Engineer: The target is a tetratricopeptide repeat protein from Algoriphagus: MQEGQSDLEGNRGDFDLAILHLDNAIVLTPTNSRLFYKKANYLIRLEQFQEALQAINLGIEFTDKMGLYYLKKAEIFHGLSQLDSSSFYYNLSIQNNQNPEEVYESSAKSYMKLALYDSALSDINKAIQINPNYIEAYNTRGDIYYDEFDYENAINDYTFVIDNSIDDDVLTGSAFVHRGGSFYRRGNLKLACEDWKLAVELGMNQASILIDDFCN

The starting design is a 94-residue minibinder: MRLRDALELEDVDEMTPEQQKALFAEYAAGADAEELREMQRLNYEEGEEFLRQLGRMSKEERQELYIYEDAIRNFAEVVHEEVERREREAARRR

The predicted pose of the binder on its target:
Amino acid sequence: MQEGQSDLEGNRGDFDLAILHLDNAIVLTPTNSRLFYKKANYLIRLEQFQEALQAINLGIEFTDKMGLYYLKKAEIFHGLSQLDSSSFYYNLSIQNNQNPEEVYESSAKSYMKLALYDSALSDINKAIQINPNYIEAYNTRGDIYYDEFDYENAINDYTFVIDNSIDDDVLTGSAFVHRGGSFYRRGNLKLACEDWKLAVELGMNQASILIDDFCN
Amino acid sequence: MRLRDALELEDVDEMTPEQQKALFAEYAAGADAEELREMQRLNYEEGEEFLRQLGRMSKEERQELYIYEDAIRNFAEVVHEEVERREREAARRR
Repeated sequence: MQEGQSDLEGNRGDFDLAILHLDNAIVLTPTNSRLFYKKANYLIRLEQFQEALQAINLGIEFTDKMGLYYLKKAEIFHGLSQLDSSSFYYNLSIQNNQNPEEVYESSAKSYMKLALYDSALSDINKAIQINPNYIEAYNTRGDIYYDEFDYENAINDYTFVIDNSIDDDVLTGSAFVHRGGSFYRRGNLKLACEDWKLAVELGMNQASILIDDFCN
Repeated sequence: MRLRDALELEDVDEMTPEQQKALFAEYAAGADAEELREMQRLNYEEGEEFLRQLGRMSKEERQELYIYEDAIRNFAEVVHEEVERREREAARRR
């Protein structure tokens, strides 16, 4: 009951109430590591990183999925701007995770937010090397190139996503929005508008605003 | 005058991108490394939040935002280029 109510409230974005219900559930089942993990996730969304760390540390003693907890610790320490600790737990997560390419992608996104583009590219390229079919990693590499003002390589990576995620309307539509933005930044409004229109066809309805404002 | 103050000059929105970049390059050349690093983080953009923000605005407000966002991107590009220039110079000295 309390865990189910927490999930519902979290899906509606009421993170404080979700945490209250999780705390009640923790009282009832204090060794259920999943409750602490969910609590940490809500606290991260609230940017309450110290509280998130306390929750994950309490849960880590009861889990057999150490890689997931180490990844969450790495993300928390990044939020605290404690980059040495963040890097340490990314490495522990890689050693303990069945899908290390997802850990490398998370690390790359963290470096990208710090404008450490060489490190971000190094990590995202490792994710792609481990699993060349991890299509989301190419979307992330496109984002890194975009933030580095390398619009040609960004366009190439978003194009790869579009060509390889046709059955995933969210991923394909998102890639059209981003490639359109890259064409816009290059001054090619015609191609930007074509991409934004395709994104709307895939359900990215907020891109209609860009079409209205830039595309006649 | 601080590097970020260049973005708030009244006539930035009437400059061409080339004029903006020339202005920003002058400010970036005088900035210390910590200021440049701090300014590099201004470029981070979360796309879905940006689109959501646009949906709450009138067309006139959006047009003003686009001018400001284009200036921010030109600023961030100049900062990135200056950081890379300093790194290349340091590498040649090693």

Where does it sit?

Analyst: All the structures and binding effects here are computed predictions rather than measurements. Binder helix 3 lies against target K113 and A115 and reaches I209 and L210. Helix 4 runs from target D213 and F214, past R185, to Y146 and F149.

Engineer: Binder L54 rests on target I209, and binder A76 and E77 on target F149. Does L54F+A76K+E77Q improve binding?

Analyst: No, it is predicted to bind worse. Q77 keeps its contact, but F54 and K76 only graze their partners. The binder shifts, and its Y44 leaves target K113. The larger side chains may fit poorly.

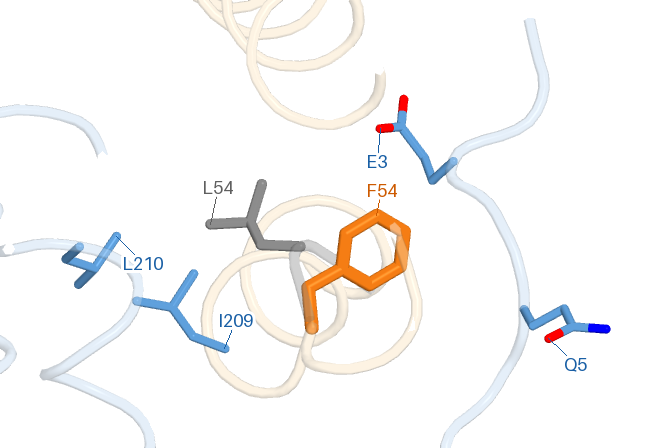
Binder L54F near target I209 and L210, with the old side chain gray, the new one orange and target residues blue. These views use one predicted model apiece and draw its polar contacts as dashes; the text follows the consensus of the predictions, so the two can differ.

Engineer: What is your verdict on L54Y+E77G, at those same contacts with target I209 and F149?

Analyst: Strongly unfavourable in the prediction, with no reliable bound arrangement. Tyrosine may crowd the interface, and glycine may loosen helix 4.

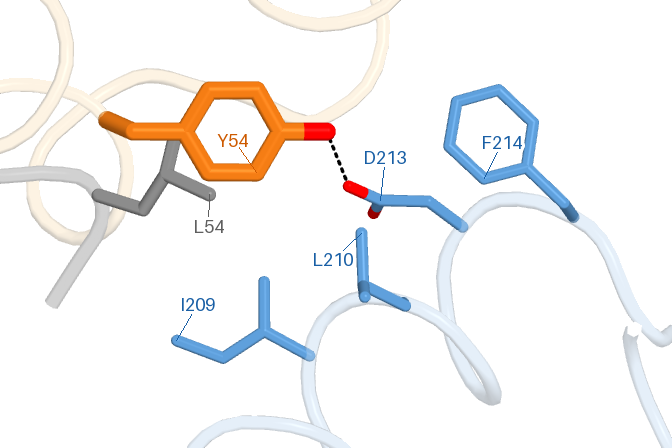
Binder L54Y near target I209, L210, D213 and F214.

Engineer: Binder R41 grazes target K113, while binder R62 lies on target I209 and pairs with D213. Which way does R41K+R62F move binding?

Analyst: Sharply downward, as modelled, and the binder has no convincing placement. Phenylalanine cannot replace arginine's salt bridge, which is a plausible cause.

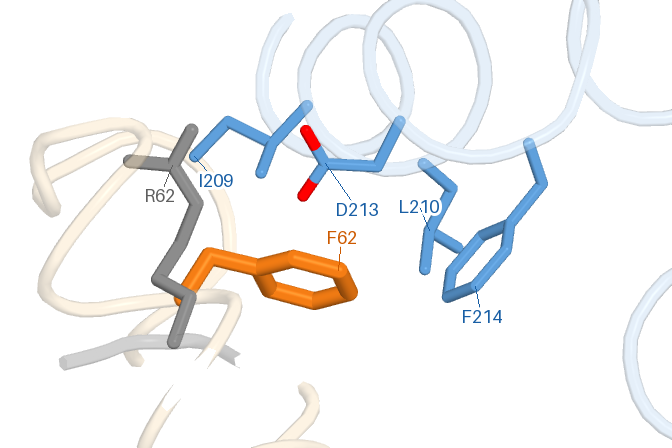
Binder R62F beside target I209 and D213.

Engineer: Binder K59 brushes target D212 and D213, and binder I72 has no lasting contact. Does K59P+I72N help?

Analyst: Yes, predicted binding rises, making this mutant the current lead. Neither new residue holds the target, but binder R37 now hydrogen-bonds to the target's L114 backbone, and binder E46 pairs with target K113. The benefit may be indirect.

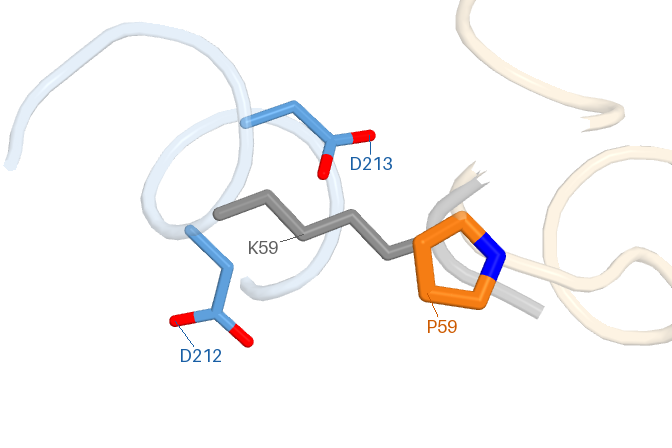
Binder K59P near target D212 and D213.

Engineer: How do you rate E48F+L54W+E77S? Binder E48 has no regular partner, while L54 and E77 meet target I209 and F149.

Analyst: Very unfavourable for predicted binding, with no dependable complex. Another aromatic at 54 suggests a size problem, though position 77 has changed each time too.

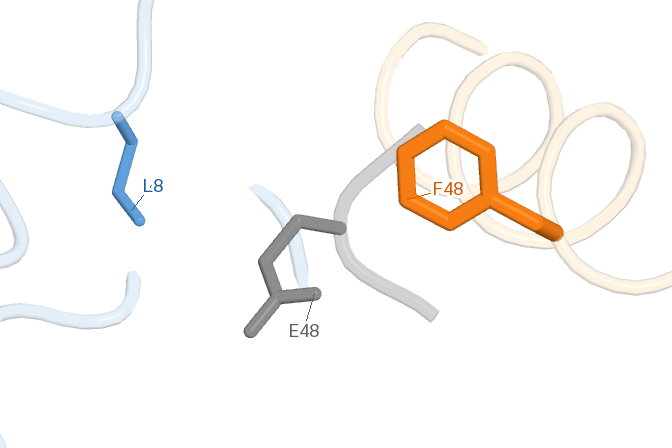
Binder E48F near target L8, with the mutant overlaid on the earlier design's pose.

Engineer: Binder R41 contacts target L114, binder Y44 covers target M112 and K113, and binder D70 pairs with target R185. Where does R41I+Y44S+D70Y take binding?

Analyst: Far downward in the prediction, leaving the placement uncertain. Removing both an aromatic surface and a charge pair probably costs too much.

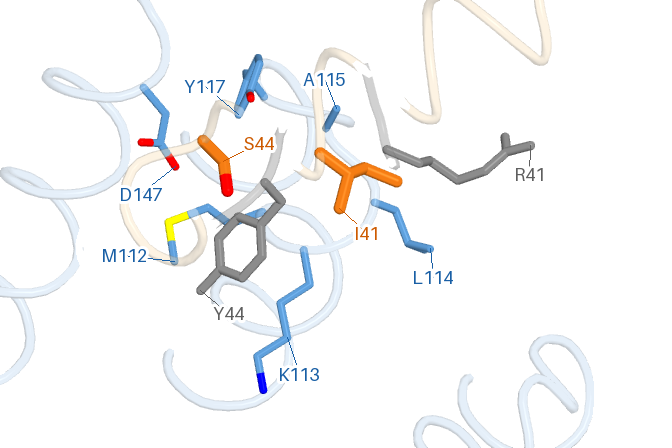
Binder Y44S and R41I near target M112, K113 and L114, overlaid on the earlier design's pose.

Engineer: Binder R37 bonds to the target's L114 backbone and leans on L116, while binder P59 has no stable contact. Is R37Q+P59K better?

Analyst: No, expected binding falls. Q37 loses those contacts, K59 only skims target D212 and D213, and the binder shifts, separating its E46 from target K113. That rearrangement may matter more than either residue itself.

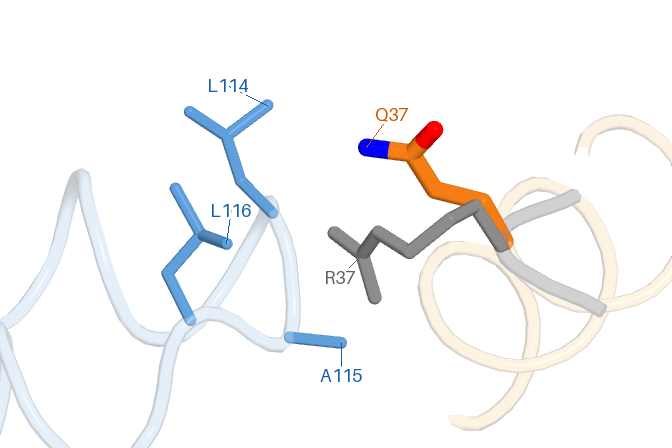
Binder R37Q near target L114, A115 and L116.

Engineer: What about M57L+P59K+E87K? Binder M57, in a loop, and P59 lack steady partners, while E87 sits near the similarly negative target D118.

Analyst: Favourable: computed binding rises, and this becomes the current lead. K59 forms a salt bridge with target D212, and K87 with D118. Binder H80 also bonds to the target's E148 backbone, although binder E46 loses its bridge. Matching the target's acids probably helps, but no single mutation can take the credit.

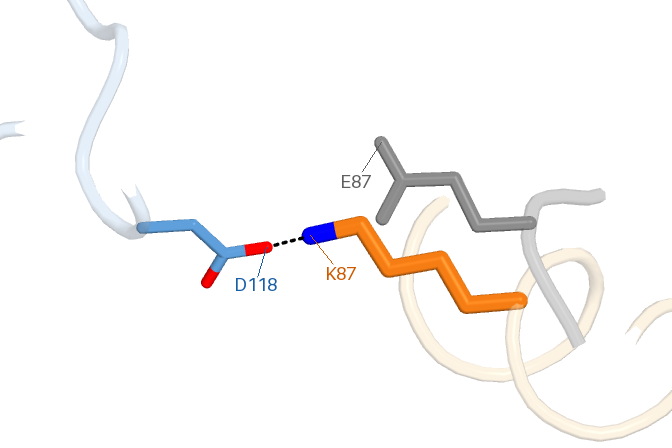
Binder E87K beside target D118.

Engineer: Binder L51 and Q63 skim target Q206 and D213, respectively. Binder Y66 hydrogen-bonds to D213 and lies against target F214. Which direction for L51R+Q63F+Y66Q?

Analyst: Steeply downward, by prediction. R51 and F63 find no steady partner, and Q66 retains only F214. Losing tyrosine's hold on D213 may outweigh a new bond from binder K59 to the target's D212 backbone.

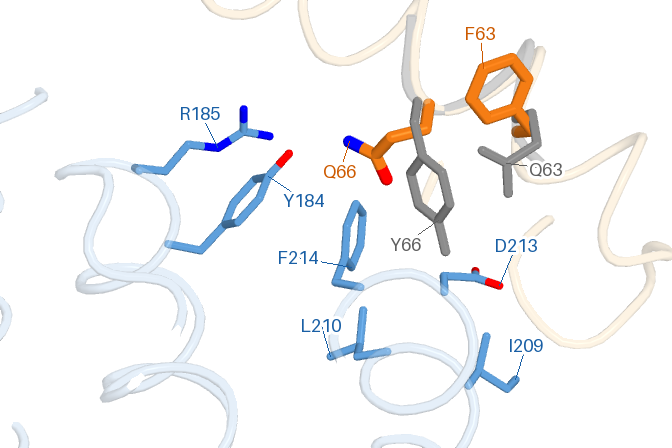
Binder Y66Q and Q63F near target L210, D213 and F214.

Engineer: Does L51I+Y66H+E69F bind better? It changes binder L51 and Y66 again, plus E69, which lightly touches target R185.

Analyst: No, it is predicted to be far worse, with no trustworthy placement. Histidine, like glutamine, may lack tyrosine's combination of reach and ring surface.

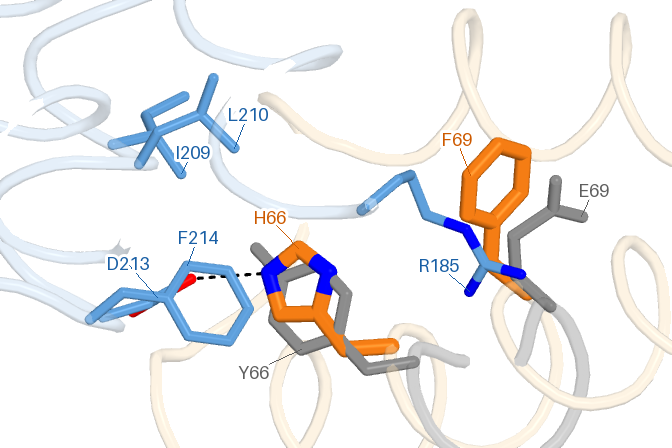
Binder Y66H and E69F near target R185, D213 and F214.

Engineer: Binder R37 rests on target L116, and binder Y44 on target M112 and K113. Binder R73 nestles against target Y146, F149 and R185, hydrogen-bonding to Y151 and the Y146 backbone. Your verdict on R37G+Y44F+R73K?

Analyst: Unfavourable, with a large predicted loss. F44 preserves its packing, but G37 loses contact and K73 keeps only R185. Lysine's charge alone probably cannot replace arginine's flat, hydrogen-bonding head.

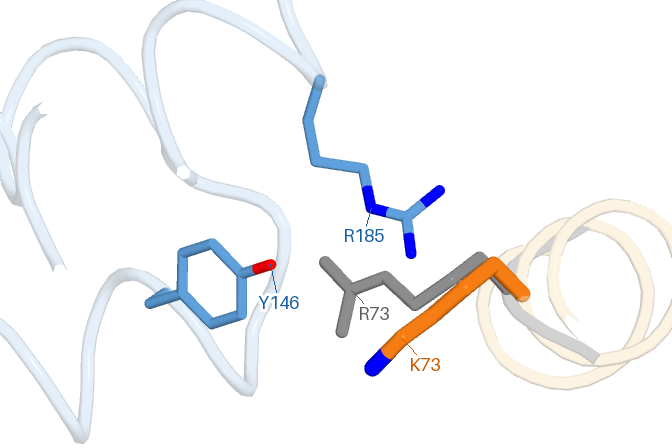
Binder R73K near target Y146 and R185, with the old binder overlaid on the new pose.

Engineer: How does R37Q+M39Q+L51K move binding? Binder R37 meets target L116, binder M39 has no regular contact, and binder L51 grazes target Q206.

Analyst: Upward, as modelled, so this is now the current lead. Q37 bonds to the target's L114 backbone, while Q39 and K51 hold nothing steadily. Binder R73 gains a salt bridge with target D147, and binder H80 loses its backbone bond. R37Q also appears in a losing mutant, so its value may depend on context.

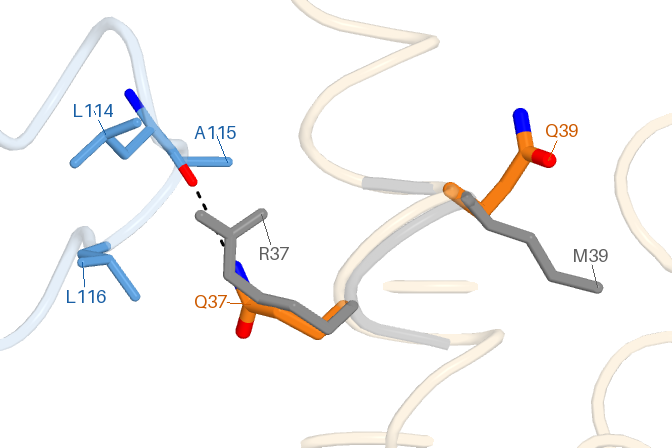
Binder R37Q and M39Q near target L114, A115 and L116.

Engineer: Binder K59 pairs with target D212, and binder R62 with both D212 and D213. Binder R73 has its network around target Y146 and D147. Does K59E+R62S+R73Q help?

Analyst: No, predicted binding drops greatly, and no clear complex emerges. The likely reason is the removal of positive charges facing target acids, with E59 adding repulsion.

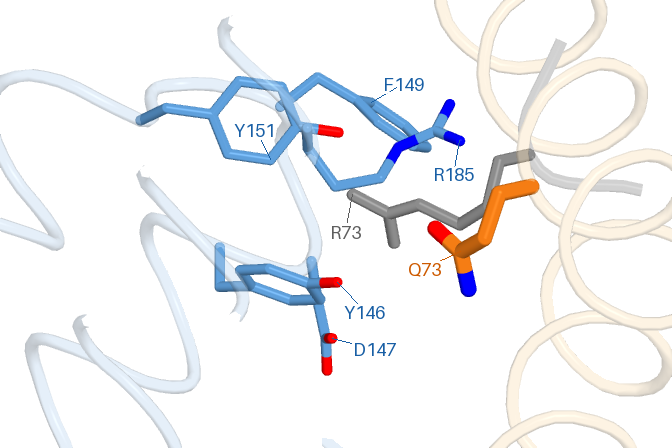
Binder R73Q among target Y146, D147, F149, Y151 and R185.

Engineer: How would you judge F24Y+Q37R+E69H? Binder F24 has no lasting contact, while Q37 bonds to target L114 and binder E69 brushes target R185.

Analyst: Neutral: expected binding is about flat, and the current lead stays. Y24 and R37 make no stable contact. H69 hydrogen-bonds to R185, perhaps offsetting the lost links to target L114 and D147.

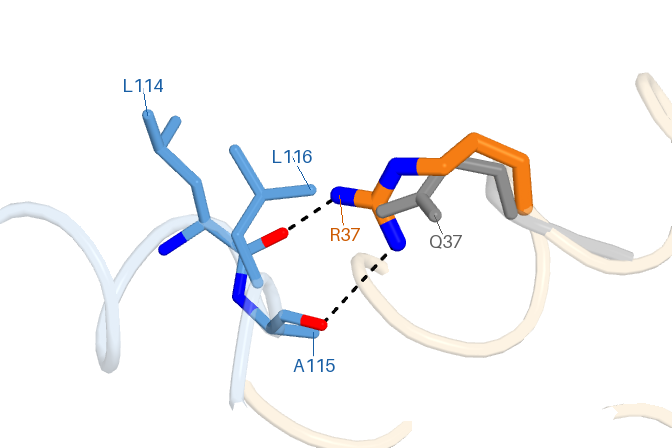
Binder Q37R near target L114, A115 and L116.

Engineer: Binder D13 has no target partner, binder Q63 skims target D213, and binder E84 lies near target acids D118 and E148. Does D13E+Q63K+E84K move binding either way?

Analyst: Predicted binding stays roughly put, so the current lead is kept. None of the new residues engages the target. Relieving that repulsion apparently offers little here.

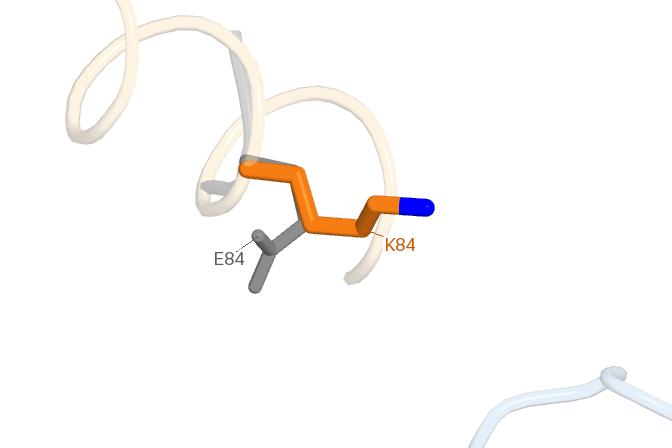
Binder E84K, with no target residue close enough to draw.

Engineer: Is Q37R+K51E+L54A an improvement? Binder Q37 holds the target's L114 backbone, binder K51 has no steady partner, and L54 grazes target I209 and L210.

Analyst: No, modelled binding weakens. R37 just reaches target L116, A54 grazes I209, and E51 remains unpaired. Binder E69 gains a bridge to target R185, but binder R41, Y44 and R73 lose target L114, M112 and D147, respectively. Those scattered losses may explain the decline.

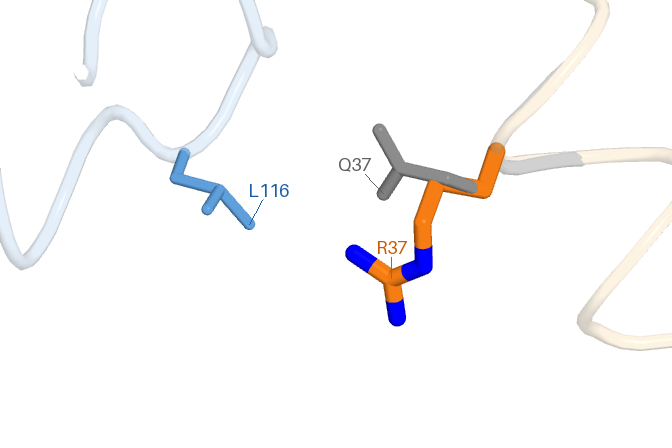
Binder Q37R near target L116, with the old binder overlaid on the new pose.

Engineer: Which design comes out best?

Analyst: The one carrying R37Q+M39Q+L51K+M57L+I72N+E87K, with position 59 back to lysine. It is predicted to bind far better than the start, with a confidently modelled interface.

Its sequence is: MRLRDALELEDVDEMTPEQQKALFAEYAAGADAEELQEQQRLNYEEGEEFKRQLGRLSKEERQELYIYEDANRNFAEVVHEEVERRKREAARRR

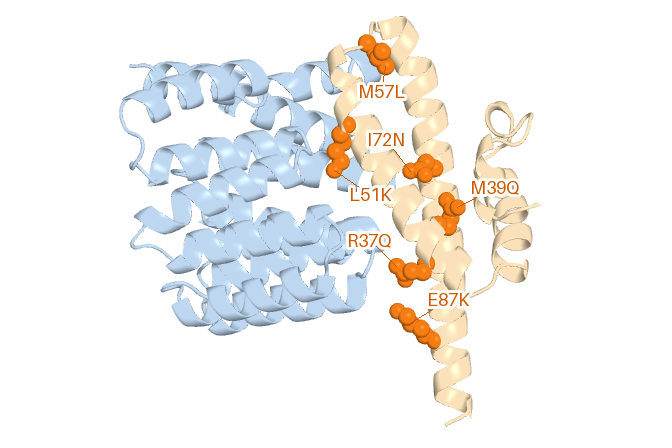
The final complex, with the target pale blue, the binder pale orange and side chains that differ from the start as orange spheres.

Engineer: What does this target want from a binder?

Analyst: The predictions favour positive side chains along helix 4 facing target acids: K59 and R62 at target D212 and D213, R73 at D147, and K87 at D118. Binder position 73 seems to need arginine's hydrogen bonds, and 66 a tyrosine against target D213 and F214. Binder D70 supplies an acid for target R185, while binder A76, E77 and H80 surround target F149. On helix 3, Q37 offers a backbone hydrogen bond, and R41 and aromatic Y44 cover the target from M112 to L114.

They argue against stripping those salt bridges, replacing binder Y66 or R73, or swapping L54 for an aromatic while changing E77. Because the mutations come in groups, each single-position preference remains an inference.